The target was a YcaO domain-containing protein from Streptomyces, or possibly a single domain of it. Its binding site combined a β-strand with neighbouring helices and loops.

Target sequence: MHDEFLCHVTAYGVCGGRRIGVPLGTYRAPTLALALWWLRDRASWMAERLDPRPEAEHFPPSSLVPVADTVPDVPAALRTWCGDVDQQELVADELAAGRLVRIAVSDDTTEYELLAESVDALRMQRTIPALVMPVA

The binder was a nanobody of 119 residues.

Starting sequence: EVQLVESGGGVVQPGGSLRLSCAASGSTNKIREYYWYRQAAGIERELIATIKKKDKTEYVDSVKGRFTISRDNSENTMYLQMNSLRAEDTGLYYCAADIKYRIIYFLYWGQGTLVTVSS

The two are predicted to dock like this:
């Protein structure tokens, strides 16, 4: 017996006064470890797309400009989550217990959401025992 | 860490009213938002009402205008007032609570209370 995990990544914005979700990926993970890896991979990918690091690039020191601290920093929050062992262990423990876990960060225009849940927990939620049916 | 217990379910005729309660215990100061879900036989669990910080509320269209979510923070209790009940409102009603740690959100569930609308 093994449990699988359904994972989703979505970016939500507002269009015409409505909240619109743009799917950025889904994954049915065969193990908890793969679910966590995939969520971190997606979080890292979003962070890099939003704030590319000048990795291996050489810039003159005089070309660097300080980043304003008043702007919400979604890439930093995602990268921090990816590397924070306590947060990763907490997500793992909650998923293993069958709870839905949602990781969410927003800037002024967009909410980025990573969501994971146990397939076994979803199956139990989909079924109500016939013993609760009403009688007229 | 957080426990939720629903009560107030029962049998009622169409057009009637019920008030559900959700008593929270444990680390209740960490609760951010409360939810009501319902589940009819053979159907997936459906979110129907939310109460957020500053008592901001949201409802799905099928219950809007008939159901009212509220809370009493001094008693750590959330409520769902259900009016103008219909047969299709029959089901098991769950409260849920959202706890935040940094950017992570966790959902805790009650065990459910049965609502039956039948003539």
């Amino acid at each position: 017996m093994h449990d699988e995990f359904l994972c989703h990544v979505t970016a939500y914005g507002v269009c015409g006064g409505r909240r619109i979700g743009v799917p950025l990926g889904t994954y049915r993970a065969p193990t908890l470890a793969l679910a966590l890896w995939w969520l971190r991979d997606r979080a890292s990918w979003m962070a890099e797309r939003l704030d590319p690091r000048p990795e291996a690039e050489h810039f003159p020191p005089s070309s660097l400009v300080p980043v304003a601290d008043t702007v919400p920093d979604v890439p930093a929050a995602l990268r921090t989550w990816c590397g924070d062992v306590d947060q990763q262990e907490l997500v793992a423990d909650e998923l293993a217990a069958g709870r839905l876990v949602r990781i969410a960060v927003s800037d002024d225009t967009t909410e980025y959401e990573l969501l994971a849940e146990s397939v076994d927990a979803l199956r139990m939620q989909r079924t109500i025992p016939a013993l609760v049916m009403p009688v007229a | 860490e957080v426990q939720l217990v629903e009560s107030g379910g029962g049998v009622v005729q169409p057009g009637g009213s019920l008030r559900l309660s959700c008593a929270a215990s444990g680390s209740t100061n960490k609760i951010r938002e409360y939810y009501w879900y319902r589940q009819a036989a053979g159907i997936e669990r459906e979110l129907i009402a939310t109460i957020k910080k500053k008592d901001k509320t949201e409802y799905v269209d099928s219950v809007k205008g008939r159901f009212t979510i509220s809370r009493d923070n001094s008693e750590n209790t959330m409520y769902l007032q259900m009016n103008s009940l219909r047969a299709e409102d029959t089901g098991l009603y769950y409260c849920a609570a959202d706890i935040k740690y940094r950017i992570i959100y966790f959902l805790y569930w009650g065990q459910g209370t049965l609502v039956t609308v039948s003539s």

Each chain is numbered sequentially, without an antibody scheme. None of these nanobodies was made or assayed; all structures and effects on binding are predictions. Each mutant was compared with its parent, the best design up to that point.

## Position 104: asparagine

With asparagine in place of Ile104, in the binder's CDR3 loop, predicted affinity rose. Isoleucine had rested against target Trp81, Gln87, Val91 and Ile103. Asparagine instead hydrogen-bonded to Trp81 and Gln87, whose polar groups probably suited an amide in this setting. The mutant became the parent.

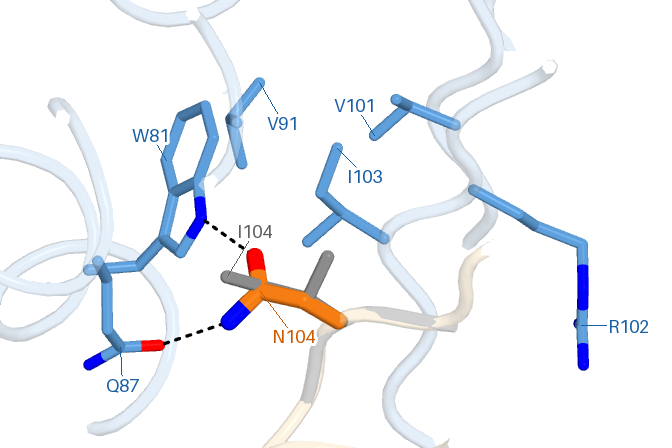
Asparagine (orange) in place of Ile104 (gray), with target residues including Trp81 and Gln87 in blue. Each close-up shows one of several predicted models, with close polar atoms joined by dashes; the text follows the consensus of the predictions, so the two can differ.

## Position 101: histidine

Histidine in place of Tyr101 left predicted affinity about level, and the parent stayed. The smaller ring kept target Leu90 but lost Gln87, while binder Gln39 lost its hydrogen bonds to the target backbone. Those lost contacts apparently mattered little.

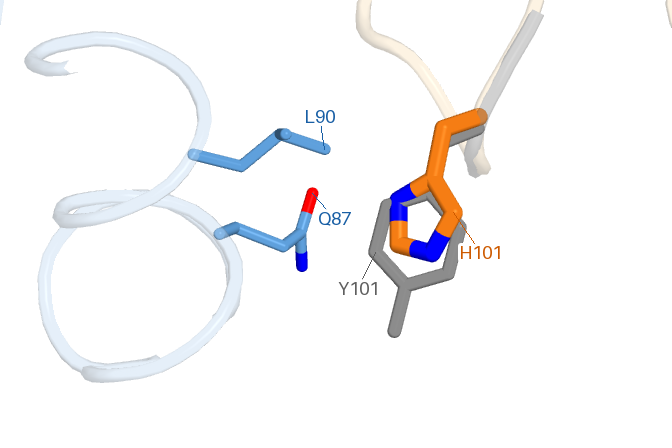
Histidine in place of Tyr101, with target Gln87 and Leu90.

## Position 106: histidine

Predicted affinity fell sharply with histidine in place of Phe106. Phenylalanine had touched target Leu90, Val91, Glu94 and Val101, and the mutant could not be placed reliably. This largely hydrophobic patch may tolerate a polar ring poorly.

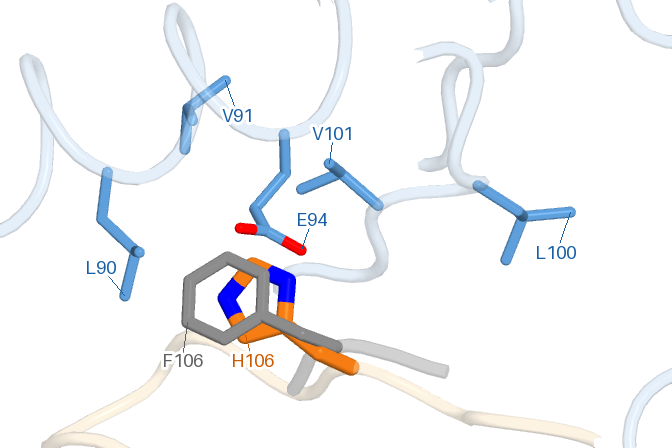
Histidine in place of Phe106, with target Leu90, Val91, Glu94 and Val101.

## Position 104: valine

Valine in place of Asn104 brought a fall in predicted affinity. Nonpolar contacts with target Trp81, Val91 and Ile103 replaced the amide's hydrogen bonds. The nanobody also shifted, and its framework lost contacts with target Gln125 and Arg126. Either change could have contributed.

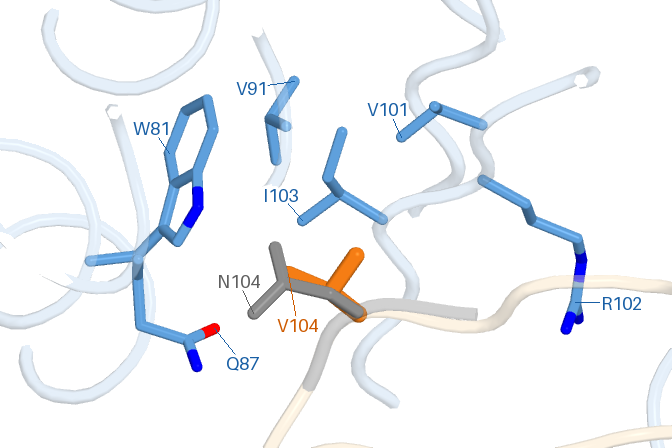
Valine in place of Asn104, with target Trp81, Gln87, Val91 and Ile103.

## Position 105: glycine

With glycine in place of Tyr105, predicted affinity fell steeply, and no dependable complex emerged. Tyrosine had paired backbone to backbone with target Arg102 and lain against that residue and Ala104. Glycine removes the ring and frees the backbone, which probably undermined this pairing with the target's strand.

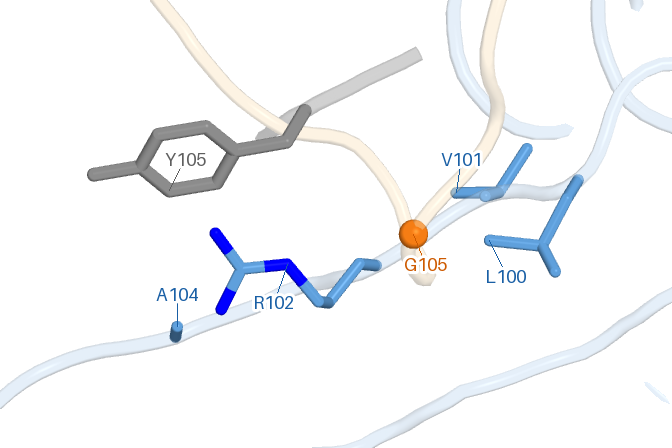
Glycine in place of Tyr105, laid onto the parent's pose, with target Arg102 and Ala104.

## Position 104: histidine

Histidine in place of Asn104 caused a large fall in predicted affinity and left the binding mode uncertain. Although histidine can form hydrogen bonds, its ring may not have fitted where the amide met target Trp81 and Gln87.

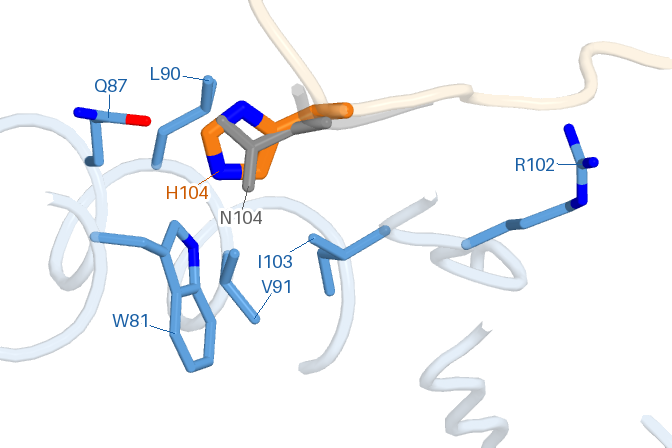
Histidine in place of Asn104, with target Trp81, Gln87, Leu90 and Val91.

## Position 103: phenylalanine

Predicted affinity fell markedly with phenylalanine in place of binder Ile103. The backbone hydrogen bond to target Ala104 and the contact with Trp81 survived, but the side chain left target Ile103 for Ala77, Thr80 and Val105. The nanobody moved, suggesting that the ring was accommodated at the expense of the overall fit.

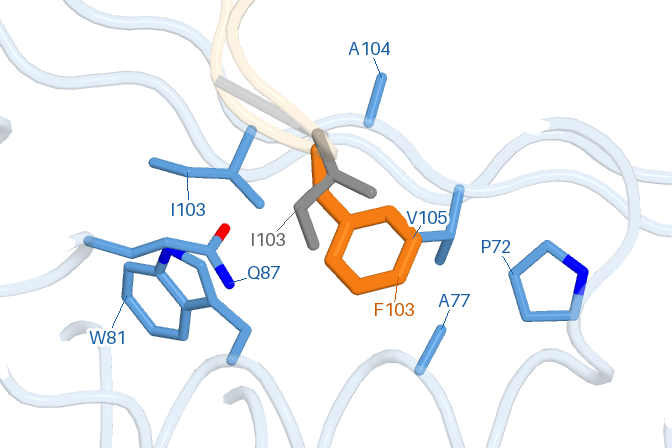
Phenylalanine in place of binder Ile103, with target Ala77, Trp81, Ile103 and Val105.

## Position 106: alanine

With alanine in place of Phe106, predicted affinity rose. Alanine kept only target Glu94, giving up Leu90, Val91 and Val101. Nearby, binder Tyr101 reached target Asp86, the backbone of binder Ile103 hydrogen-bonded to target Gln87, and binder Asn104 switched its bond from that glutamine's side chain to its backbone. Removing the ring may have let the loop settle more favorably. This mutation joined Asn104 in the parent.

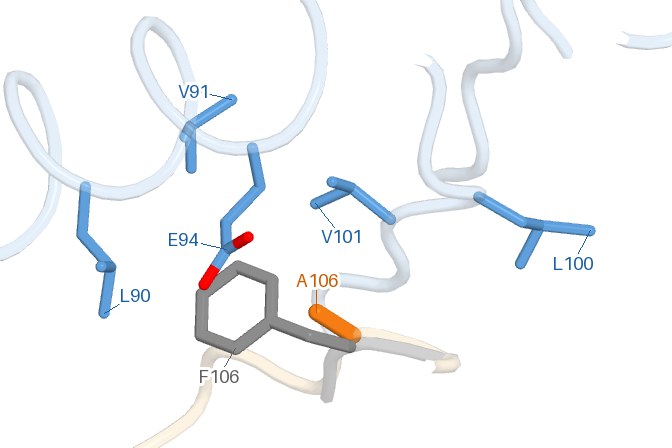
Alanine in place of Phe106, with target Leu90, Val91, Glu94 and Val101.

## Position 101: arginine

Arginine in place of Tyr101 made predicted affinity fall far below the parent's. Tyrosine had lain against target Asp86, Gln87 and Leu90, whereas the mutant found no convincing placement. Despite the acidic residues nearby, a flexible cation seemed a poor substitute for a flat ring.

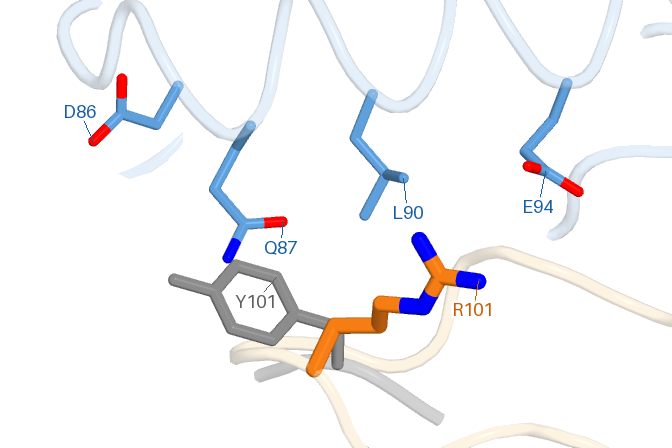
Arginine in place of Tyr101, with target Asp86, Gln87, Leu90 and Glu94.

## Position 105: tryptophan

With tryptophan in place of Tyr105, predicted affinity fell heavily. The complex was too uncertain to show new contacts, but the larger ring may not have fitted against target Arg102 and Ala104. Taken with the glycine mutant, this suggested a narrow preference for size and shape.

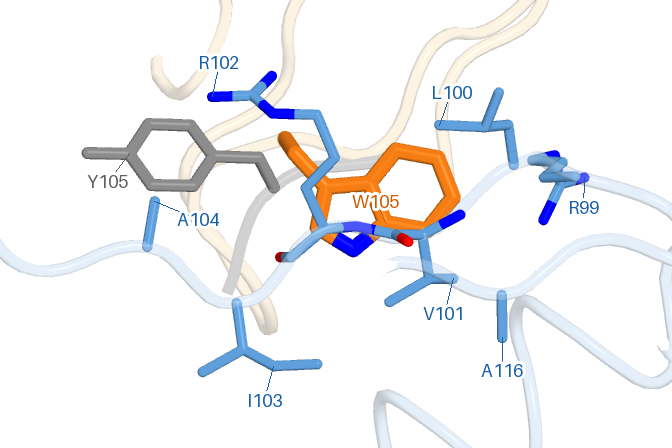
Tryptophan in place of Tyr105, laid onto the parent's pose, with target Leu100, Arg102 and Ala104.

## Position 108: glycine

Predicted affinity fell sharply with glycine in place of Tyr108, and no reliable arrangement was found. In the parent, tyrosine both leaned on and hydrogen-bonded to target Glu94 and Arg99. Removing its side chain probably released an anchor at this end of the loop.

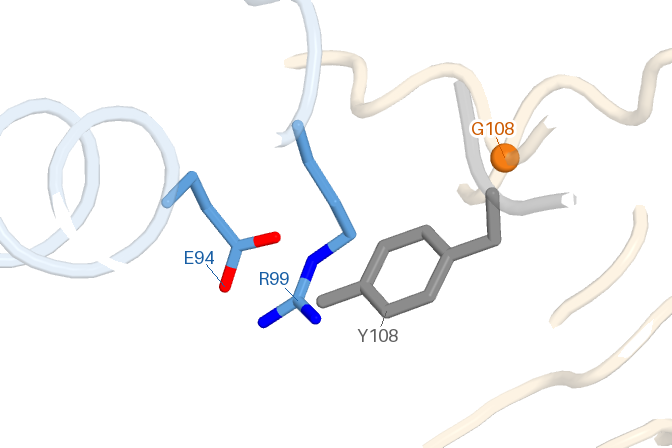
Glycine in place of Tyr108, with target Glu94 and Arg99.

## Positions 102 and 104: glycine and valine

With glycine in place of binder Arg102 and valine in place of Asn104, predicted affinity rose. Arginine had formed a salt bridge with target Asp84 and touched Gln87; glycine made no lasting contact. Valine exchanged asparagine's hydrogen bonds for hydrophobic contact with target Leu90 and Val91, and the backbone of binder Tyr101 gained a hydrogen bond to target Gln87.

Valine had been unfavorable while the binder carried Arg102 and Phe106, so its value apparently depended on the surrounding loop, though neither new mutation could be credited alone. Both passed into the parent.

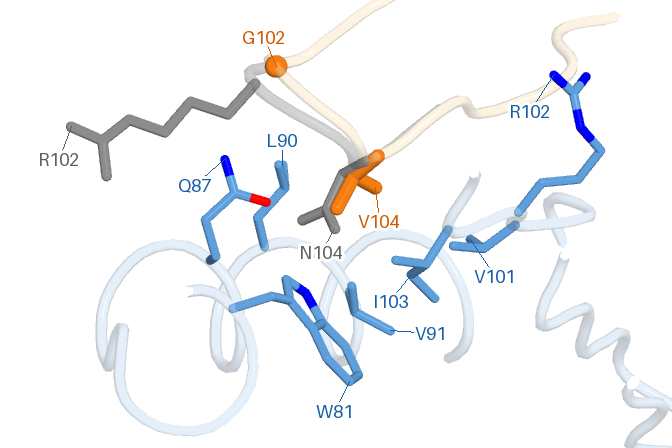
Valine in place of Asn104 and glycine in place of binder Arg102, with target Trp81, Gln87, Leu90 and Val91.

## Position 106: proline

Proline in place of Ala106 produced a steep fall in predicted affinity. It still touched target Glu94, and its neighbours gained contacts. However, binder Asp98 lost its salt bridge to target Arg102, and binder Tyr108 lost its packing against target Glu94 and its hydrogen bond to Arg99. Proline's constrained backbone may have distorted the loop.

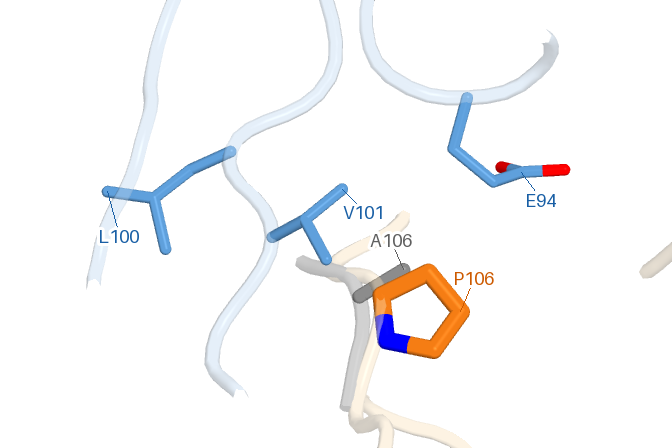
Proline in place of Ala106, with target Glu94, Leu100 and Val101.

## Positions 101 and 108: phenylalanine

Predicted affinity fell with phenylalanine in place of both Tyr101 and Tyr108. Position 101 kept its contacts, but position 108 lost its hydrogen bonds to target Glu94 and Arg99 and merely rested against the latter. The missing hydroxyl at 108 was the likelier cause, although the mutations were not examined separately.

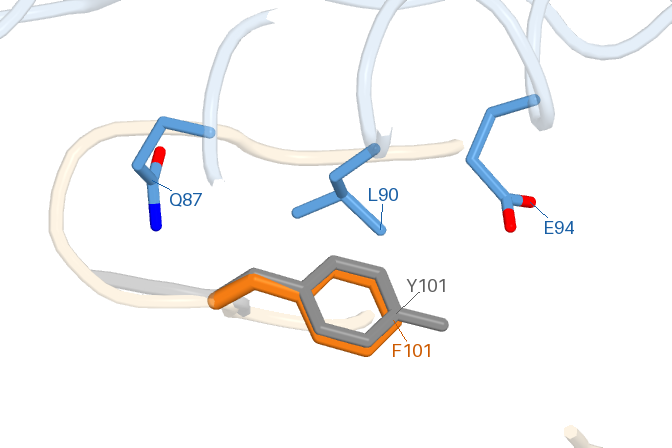
Phenylalanine in place of Tyr101, with target Gln87, Leu90 and Glu94.

## Position 101: tryptophan

Tryptophan in place of Tyr101 left predicted affinity essentially unchanged. It preserved the backbone hydrogen bond to target Gln87 and the contact with Leu90, and reached Glu94 to no evident benefit. The parent was retained.

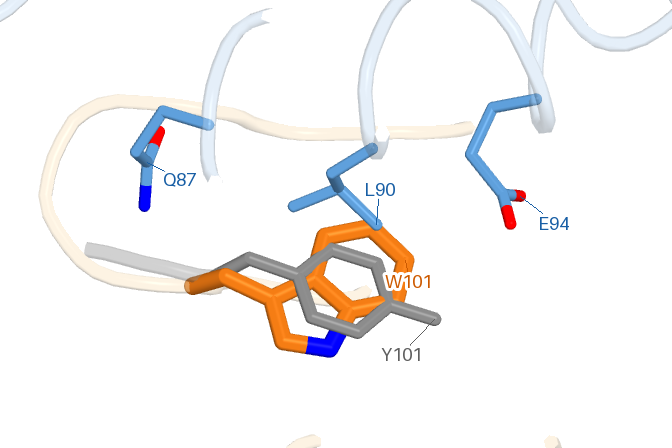
Tryptophan in place of Tyr101, with target Gln87, Leu90 and Glu94.

## The resulting interface

The best design carried glycine in place of Arg102, valine in place of Ile104 and alanine in place of Phe106. Its predicted affinity stood far above that of the starting nanobody, and its interface was modelled with confidence.

Final sequence: EVQLVESGGGVVQPGGSLRLSCAASGSTNKIREYYWYRQAAGIERELIATIKKKDKTEYVDSVKGRFTISRDNSENTMYLQMNSLRAEDTGLYYCAADIKYGIVYALYWGQGTLVTVSS

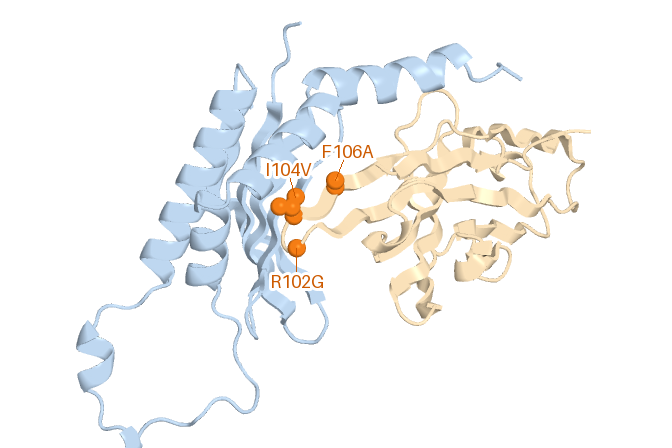
The final complex, with the target pale blue, the binder pale orange and side chains that differ from the start as orange spheres.

The predictions favored a CDR3 that ran along the target's strand, with binder Ile103, Tyr105 and Leu107 pairing backbone to backbone with target Ala104, Arg102 and Leu100, respectively. Salt bridges from binder Asp98 to target Arg102 and from framework Glu44 to target Arg126 accompanied this core.

Among the binder's side chains, they favored an aromatic ring at 101 against target Leu90, a branched aliphatic residue at 103 against target Trp81, and tyrosine at 105 and 108, the latter hydrogen-bonding to target Glu94 and Arg99. Position 106 did best with alanine. Position 104 called for a compact residue suited to its loop: asparagine in the original setting, valine alongside Gly102 and Ala106. The predictions argued against bulkier rings at 103 to 105, glycine at 105 or 108, arginine at 101, and histidine or proline at 106.